The target is a Rab-like protein from Hexamita inflata: MKQIKCVLYGSQQTGKTYVLRQICNIPHTPYEPTIGVDIGHTVLNGTKINLFECGCSGFKFLEFFTQQYLKNVQFALVLFSLNYQQYFQGTKRYLESIQSKIDEGEIVKIILVGVKTENKEIEVQNDEITQLAEFYNAGYTEIGFEDHEGIREFAQRICKIEQ

The starting design is a 93-residue minibinder: QRLTARRGNATAEQVRRIIIENGDPVIEVDGRVYLGDPEADPDNPAATLKFYWNPKKDVAFISLVVSDTVTDEPDILILFLLAADIYDAMLNQ

The site centres on a target strand running from I35 to V43. On one side lie the target's R21 and I26, and on the other a helix bearing F61, F64, F65 and Y69. The binder pairs its fifth strand with the target strand and lays its helix against the aromatic side. All structures and effects on binding here are computational predictions, not measurements.

Each mutant is made from, and compared with, the best design so far, initially the starting design. Replacements carry forward only where stated.

Binder S63, in the pairing strand, hydrogen-bonds to target R21 and D38. Were the binder to carry S63A, how would it fare?

Prediction: Likely far worse. No reliable bound arrangement emerges. Alanine lacks the hydroxyl that makes those bonds, which suggests that the starting design depends on this polar link.

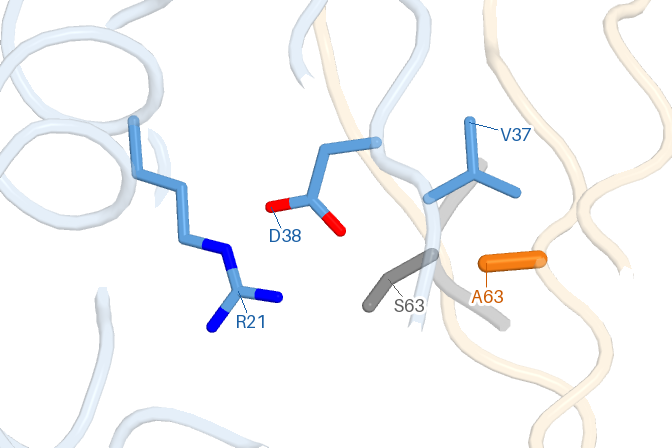
S63A laid onto the earlier pose, with the old side chain gray, the new one orange, and target R21, V37 and D38 blue. These views use one predicted model apiece and draw its polar contacts as dashes; the text follows the consensus of the predictions, so the two can differ.

Binder I62 pairs its backbone with target I39, while I76 in the binder's helix rests on target F59 and F61. Is I62T/I76F a good or bad idea for binding?

Prediction: A bad idea; binding is expected to drop sharply. The binder cannot be placed with confidence. Threonine may remove useful nonpolar surface, or phenylalanine may crowd the target's rings, but the effects cannot be separated.

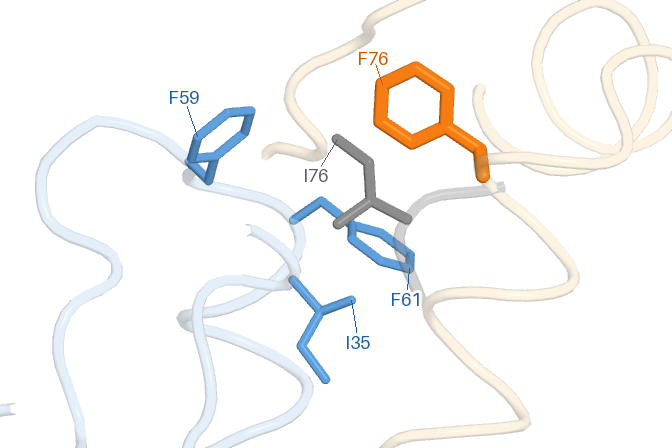
I76F with target I35, F59 and F61.

Y87, in the binder's helix, lies against target I39 and G40 and hydrogen-bonds to target H41. Is Y87I likely to make the binder stickier?

Prediction: No, it is predicted to be far less sticky. The complex has no dependable geometry. Isoleucine stays hydrophobic but lacks tyrosine's reach and hydroxyl, which probably secure this end of the helix.

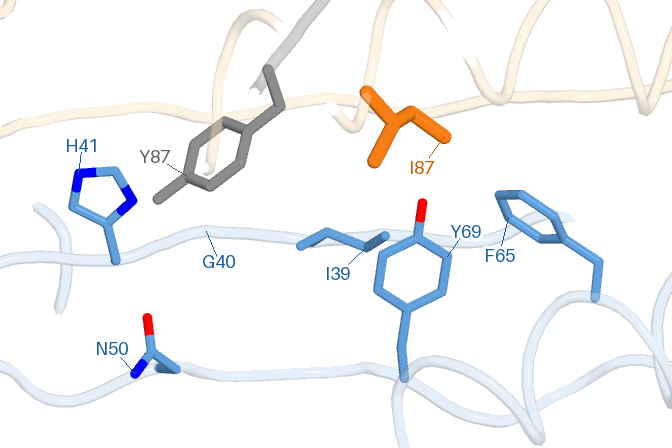
Y87I with target residues including I39, G40 and H41.

Binder L64 pairs its backbone with target V37, and L81 in the binder's helix touches target F65. What verdict would you give L64I/L81M?

Prediction: Favourable; computed binding goes up, and both replacements carry forward. Each new residue keeps the same partner, so the contacts do not explain the gain. Isoleucine's preference for strands or methionine's flexibility against a ring could contribute.

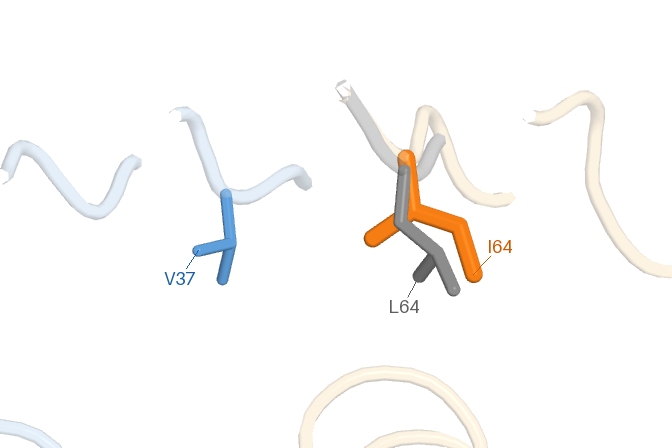
L64I beside target V37.

Binder F61, in the pairing strand, contacts target L20, R21, I26 and D38. F80, in the binder's helix, covers target I35, G36, V37, C54, C56 and F65. How would F61L/F80L fare?

Prediction: Likely on par with the best design so far. Binder L61 keeps the same partners, L80 trades target I35 and C54 for target F61, and binder V59 reaches target C24. Smaller hydrophobic side chains appear adequate here.

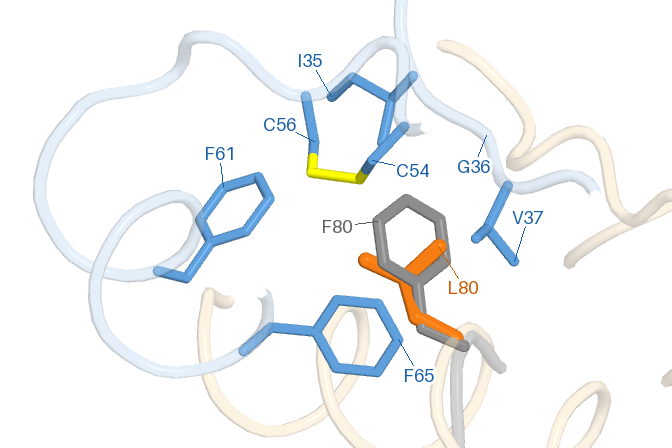
F80L with target residues including I35, V37, F61 and F65.

A84, in the binder's helix, sits against target F65. Is A84G a good or bad idea?

Prediction: A bad idea; modelled binding falls steeply. G84 only grazes target I39 and Y69, and binder S63 loses its hydrogen bond to target R21. Glycine removes a packing methyl group and tends to destabilize helices, either of which could loosen the interface.

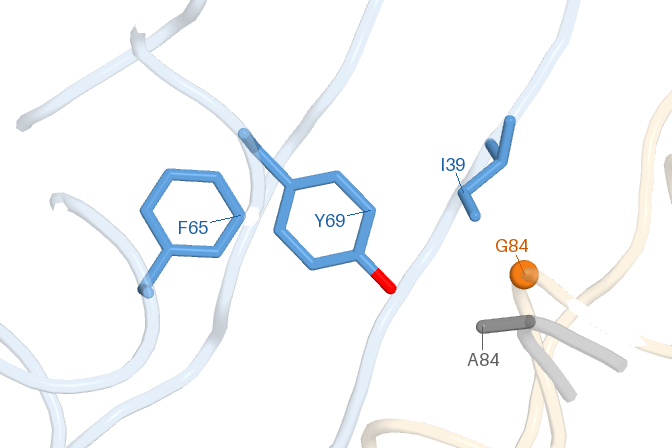
A84G with target I39, F65 and Y69.

Binder V66 pairs with and leans on target I35, while binder Y87 contacts target I39, G40 and H41. Is V66L/Y87D likely to make the binder stickier?

Prediction: No, much weaker binding is expected. No trustworthy placement is found. Aspartate puts a short, charged group where a ring covered the target strand. The earlier Y87I result makes it the likelier cause, although V66L may contribute.

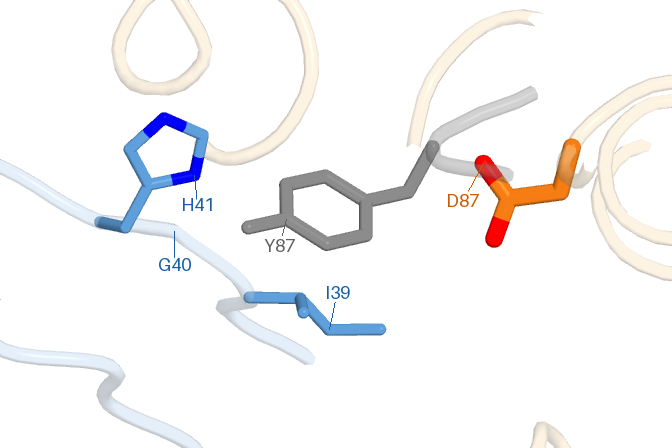
Y87D laid onto the earlier pose, with target I39, G40 and H41.

E13, in the binder's second strand, has no lasting contact with the target. What is your verdict on E13L?

Prediction: Favourable; predicted binding rises, and E13L carries forward. L13 makes no stable contact either, but binder V59 now meets target C24, and binder Y87 gains a hydrogen bond to the backbone of target H41. The effect is presumably indirect, perhaps through a small adjustment of the binder's fold.

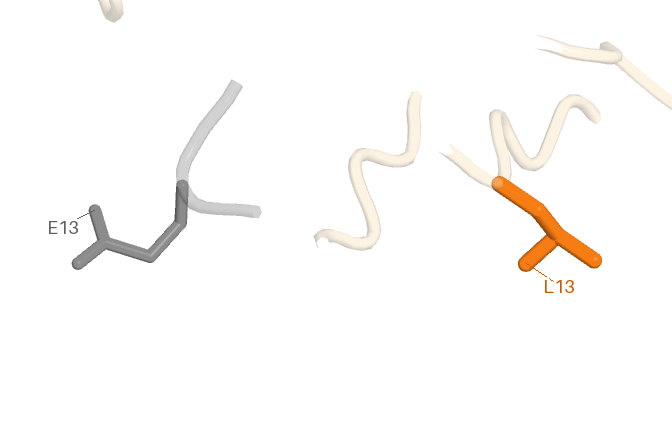
E13L, with the old binder laid onto the new pose and no target residue near enough to draw.

Binder V66 holds target I35 through backbone and side chain. E73, in the binder's helix, forms a salt bridge with target K60 and touches target F61. How would the binder fare with V66H/E73Y?

Prediction: Likely worse. The new residues keep target I35 and F61, but the salt bridge disappears. Binder I76 also leaves target I35, while binder F80 gains target F61. The lost charge pair or poorer packing around target I35 could be responsible.

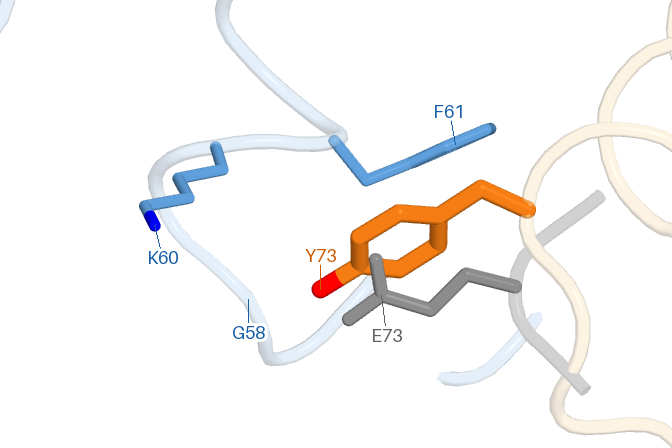
E73Y with target G58, K60 and F61.

Binder F61 now rests on target R21 and I26, and binder F80 still covers the patch around target V37 and F65. Is F61H/F80L a good or bad idea?

Prediction: A good idea; predicted affinity rises, and both replacements carry forward. H61 keeps target I26 and hydrogen-bonds to target D38, while L80 contacts target G36, V37 and F65. Binder S63 gives up its bond to target D38, and binder V59 leaves target C24. Since F61L/F80L is neutral, histidine's polar bond is a plausible source of the gain, though that comparison predates E13L.

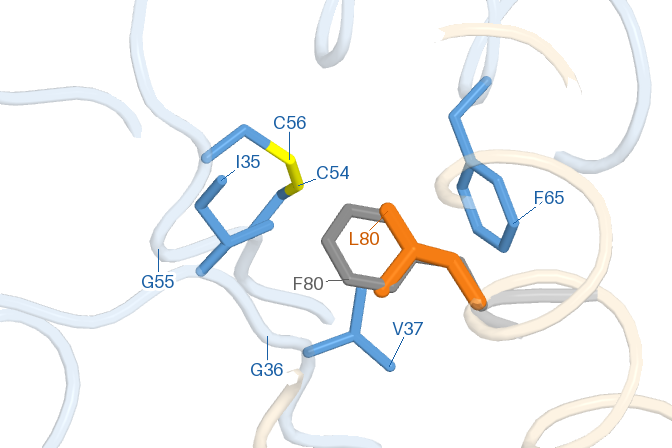
F80L with target residues including G36, V37, C56 and F65.

In the pairing strand, binder S63 now only brushes target R21, V37 and D38, and binder V65 skims target I35 and G36. Is S63K/V65Y likely to make the binder stickier?

Prediction: No, it is modelled as less sticky. Yet K63 forms a salt bridge with target D38, Y65 hydrogen-bonds to target R21, and packing grows elsewhere. These contacts do not explain the loss; confining and dehydrating larger polar groups may cost more than the bonds return.

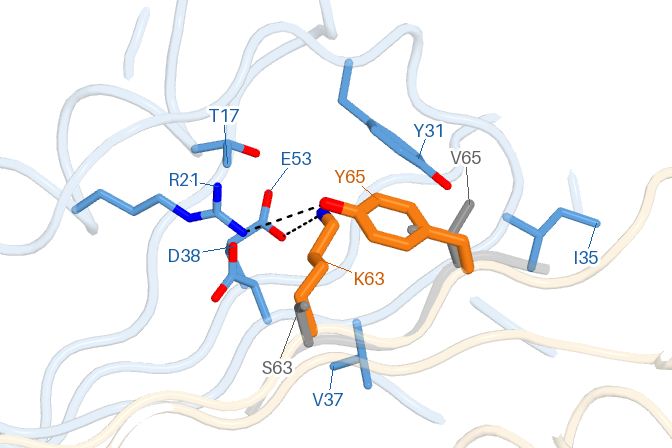
S63K/V65Y with target residues including R21, Y31 and D38.

R7, in the binder's first strand, has no regular target partner, and binder E73 lies against target F61. What verdict does R7Q/E73H earn?

Prediction: Unfavourable; computed binding goes down. Q7 remains unengaged, and H73 scarcely reaches target F61. Binder S63 recovers its bonds to target R21 and D38, but binder I62 loses packing against target I39, as do binder V66 and I76 against target I35. The lost hydrophobic contact may outweigh the polar gains.

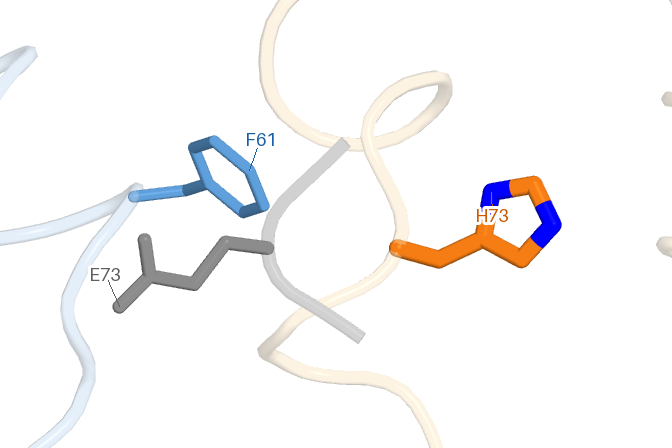
E73H near target F61, with the old binder laid onto the new pose.

Binder D58, early in the pairing strand, hydrogen-bonds to target H41, touches target V43 and forms a salt bridge with target K48. How would D58N fare?

Prediction: Likely about the same. Asparagine loses the salt bridge but retains the other contacts, so shape and hydrogen bonding seem to matter more here than charge.

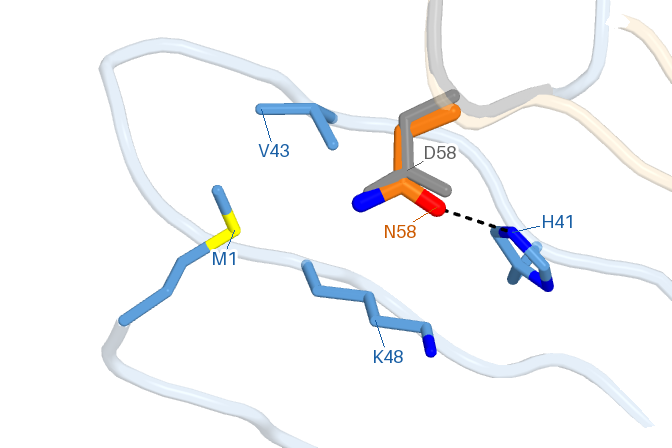
D58N with target M1, H41, V43 and K48.

Binder E73 leans on target F61. Is E73Q a good or bad idea?

Prediction: Neither, really; predicted binding holds steady. Glutamine is similar in length and meets the same ring, suggesting that the charge is dispensable in this design.

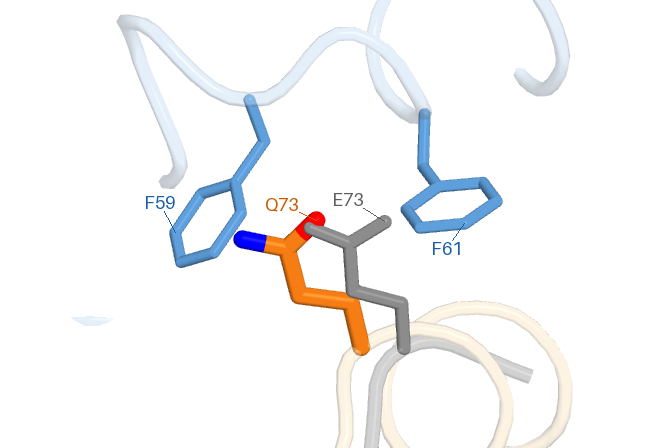
E73Q with target F59 and F61.

Binder R7 has no persistent target contact, while binder M81 nestles among target F64, F65, Q68 and Y69. Is R7K/M81E likely to make the binder stickier?

Prediction: No, binding is expected to stay much the same. K7 grazes target Y69, E81 keeps only target F65 and Y69, and binder H61 gains target R21. Glutamate's methylene groups may supply enough of methionine's packing.

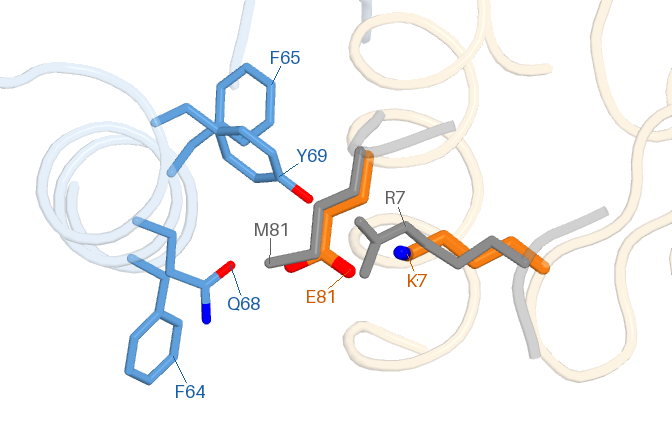
R7K/M81E with target F64, F65, Q68 and Y69.

Binder Y87 covers target I39 and G40 and hydrogen-bonds to the backbone and side chain of target H41. What verdict would you give Y87L?

Prediction: Strongly unfavourable; modelled binding drops a long way. L87 touches only target I39, and binder D58 loses its backbone bond to target H41. A new bond from binder D85 to target Y69 does not compensate. As with isoleucine, hydrophobicity alone seems no substitute for tyrosine's ring and hydroxyl.

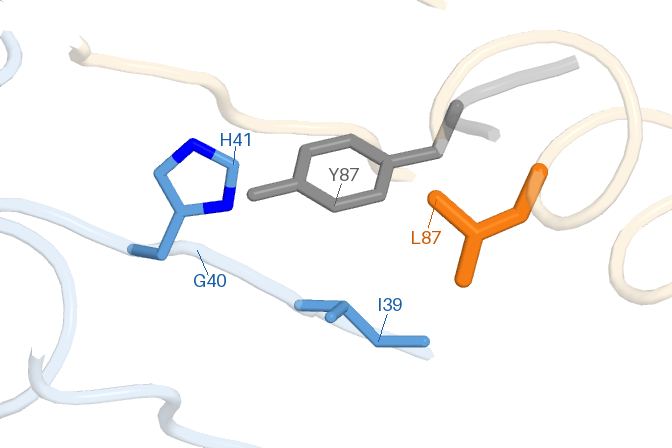
Y87L with target I39, G40 and H41.

Binder S63 lightly touches target R21, V37 and D38, and binder L80 sits on target G36, V37 and F65. Were the binder to carry S63A/L80K, how would it fare?

Prediction: Likely worse. A63 keeps the same faint contacts, K80 exchanges target F65 for target F61, and binder I76 loses that ring. A charge on this nonpolar patch is a plausible cause, but S63A is harmful alone in the starting design and may share the blame.

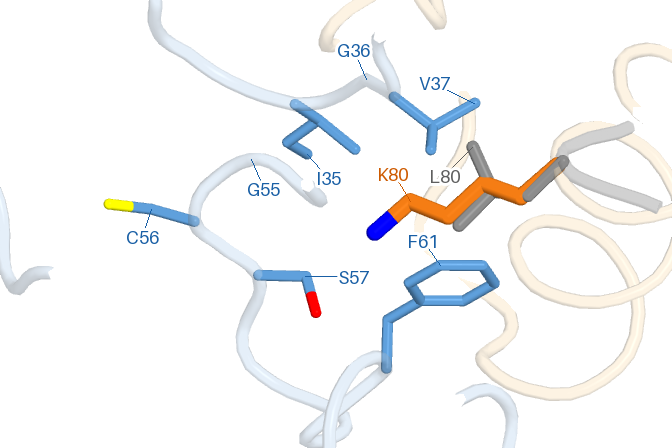
L80K with target residues including G36, V37 and F61.

Binder A60 pairs its backbone with target H41, and binder V66 both pairs with and rests on target I35. Is A60I/V66A a good or bad idea?

Prediction: A bad idea; computed binding falls sharply. Both backbone pairings survive, and I60 presses on target H41, but A66 loses the packing against target I35. Binder Y52 and V59 leave target I26 and T42 respectively, and binder D58 loses its backbone bond to target H41. Crowding at one end of the strand, a gap at the other, or both may unseat it.

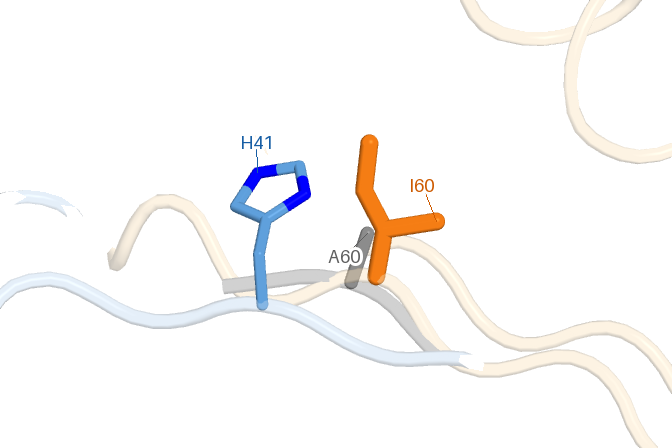
A60I beside target H41.

The best design overall carries E13L/F61H/L64I/F80L/L81M and is predicted to bind far better than the start, with a confidently modelled interface: QRLTARRGNATALQVRRIIIENGDPVIEVDGRVYLGDPEADPDNPAATLKFYWNPKKDVAHISIVVSDTVTDEPDILILLMLAADIYDAMLNQ

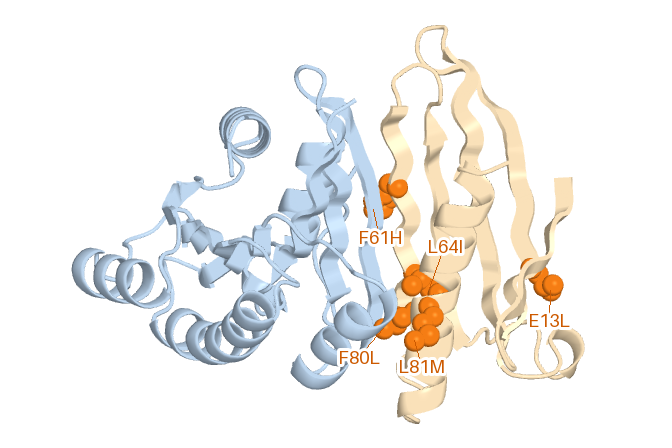
The final complex, with the target pale blue, the binder pale orange and the side chains that differ from the start as orange spheres.

The predictions favour a binder strand whose positions 60, 62, 64 and 66 pair with target H41, I39, V37 and I35. Alanine at 60 and branched hydrophobic residues at the others serve best, though all these positions change only in double mutants. Histidine at binder position 61 appears to suit target I26 and D38, and serine remains the preferred choice at binder position 63.

On the binder's helix, the clearest preferences are tyrosine at 87, reaching target H41, and alanine over glycine at 84. Nonpolar residues at binder positions 76, 77, 80 and 81 cover the patch between the target's strand and aromatic helix, although 81 accepts glutamate alongside R7K. Neutral amides are tolerated at binder positions 58 and 73, and leucine at 13 seems to help from outside the interface.

The predictions argue against replacing binder Y87 or putting glycine at 84. More tentatively, they disfavour lysine at 80, rings at 73, and extra bulk along the pairing strand, even when it brings new polar bonds.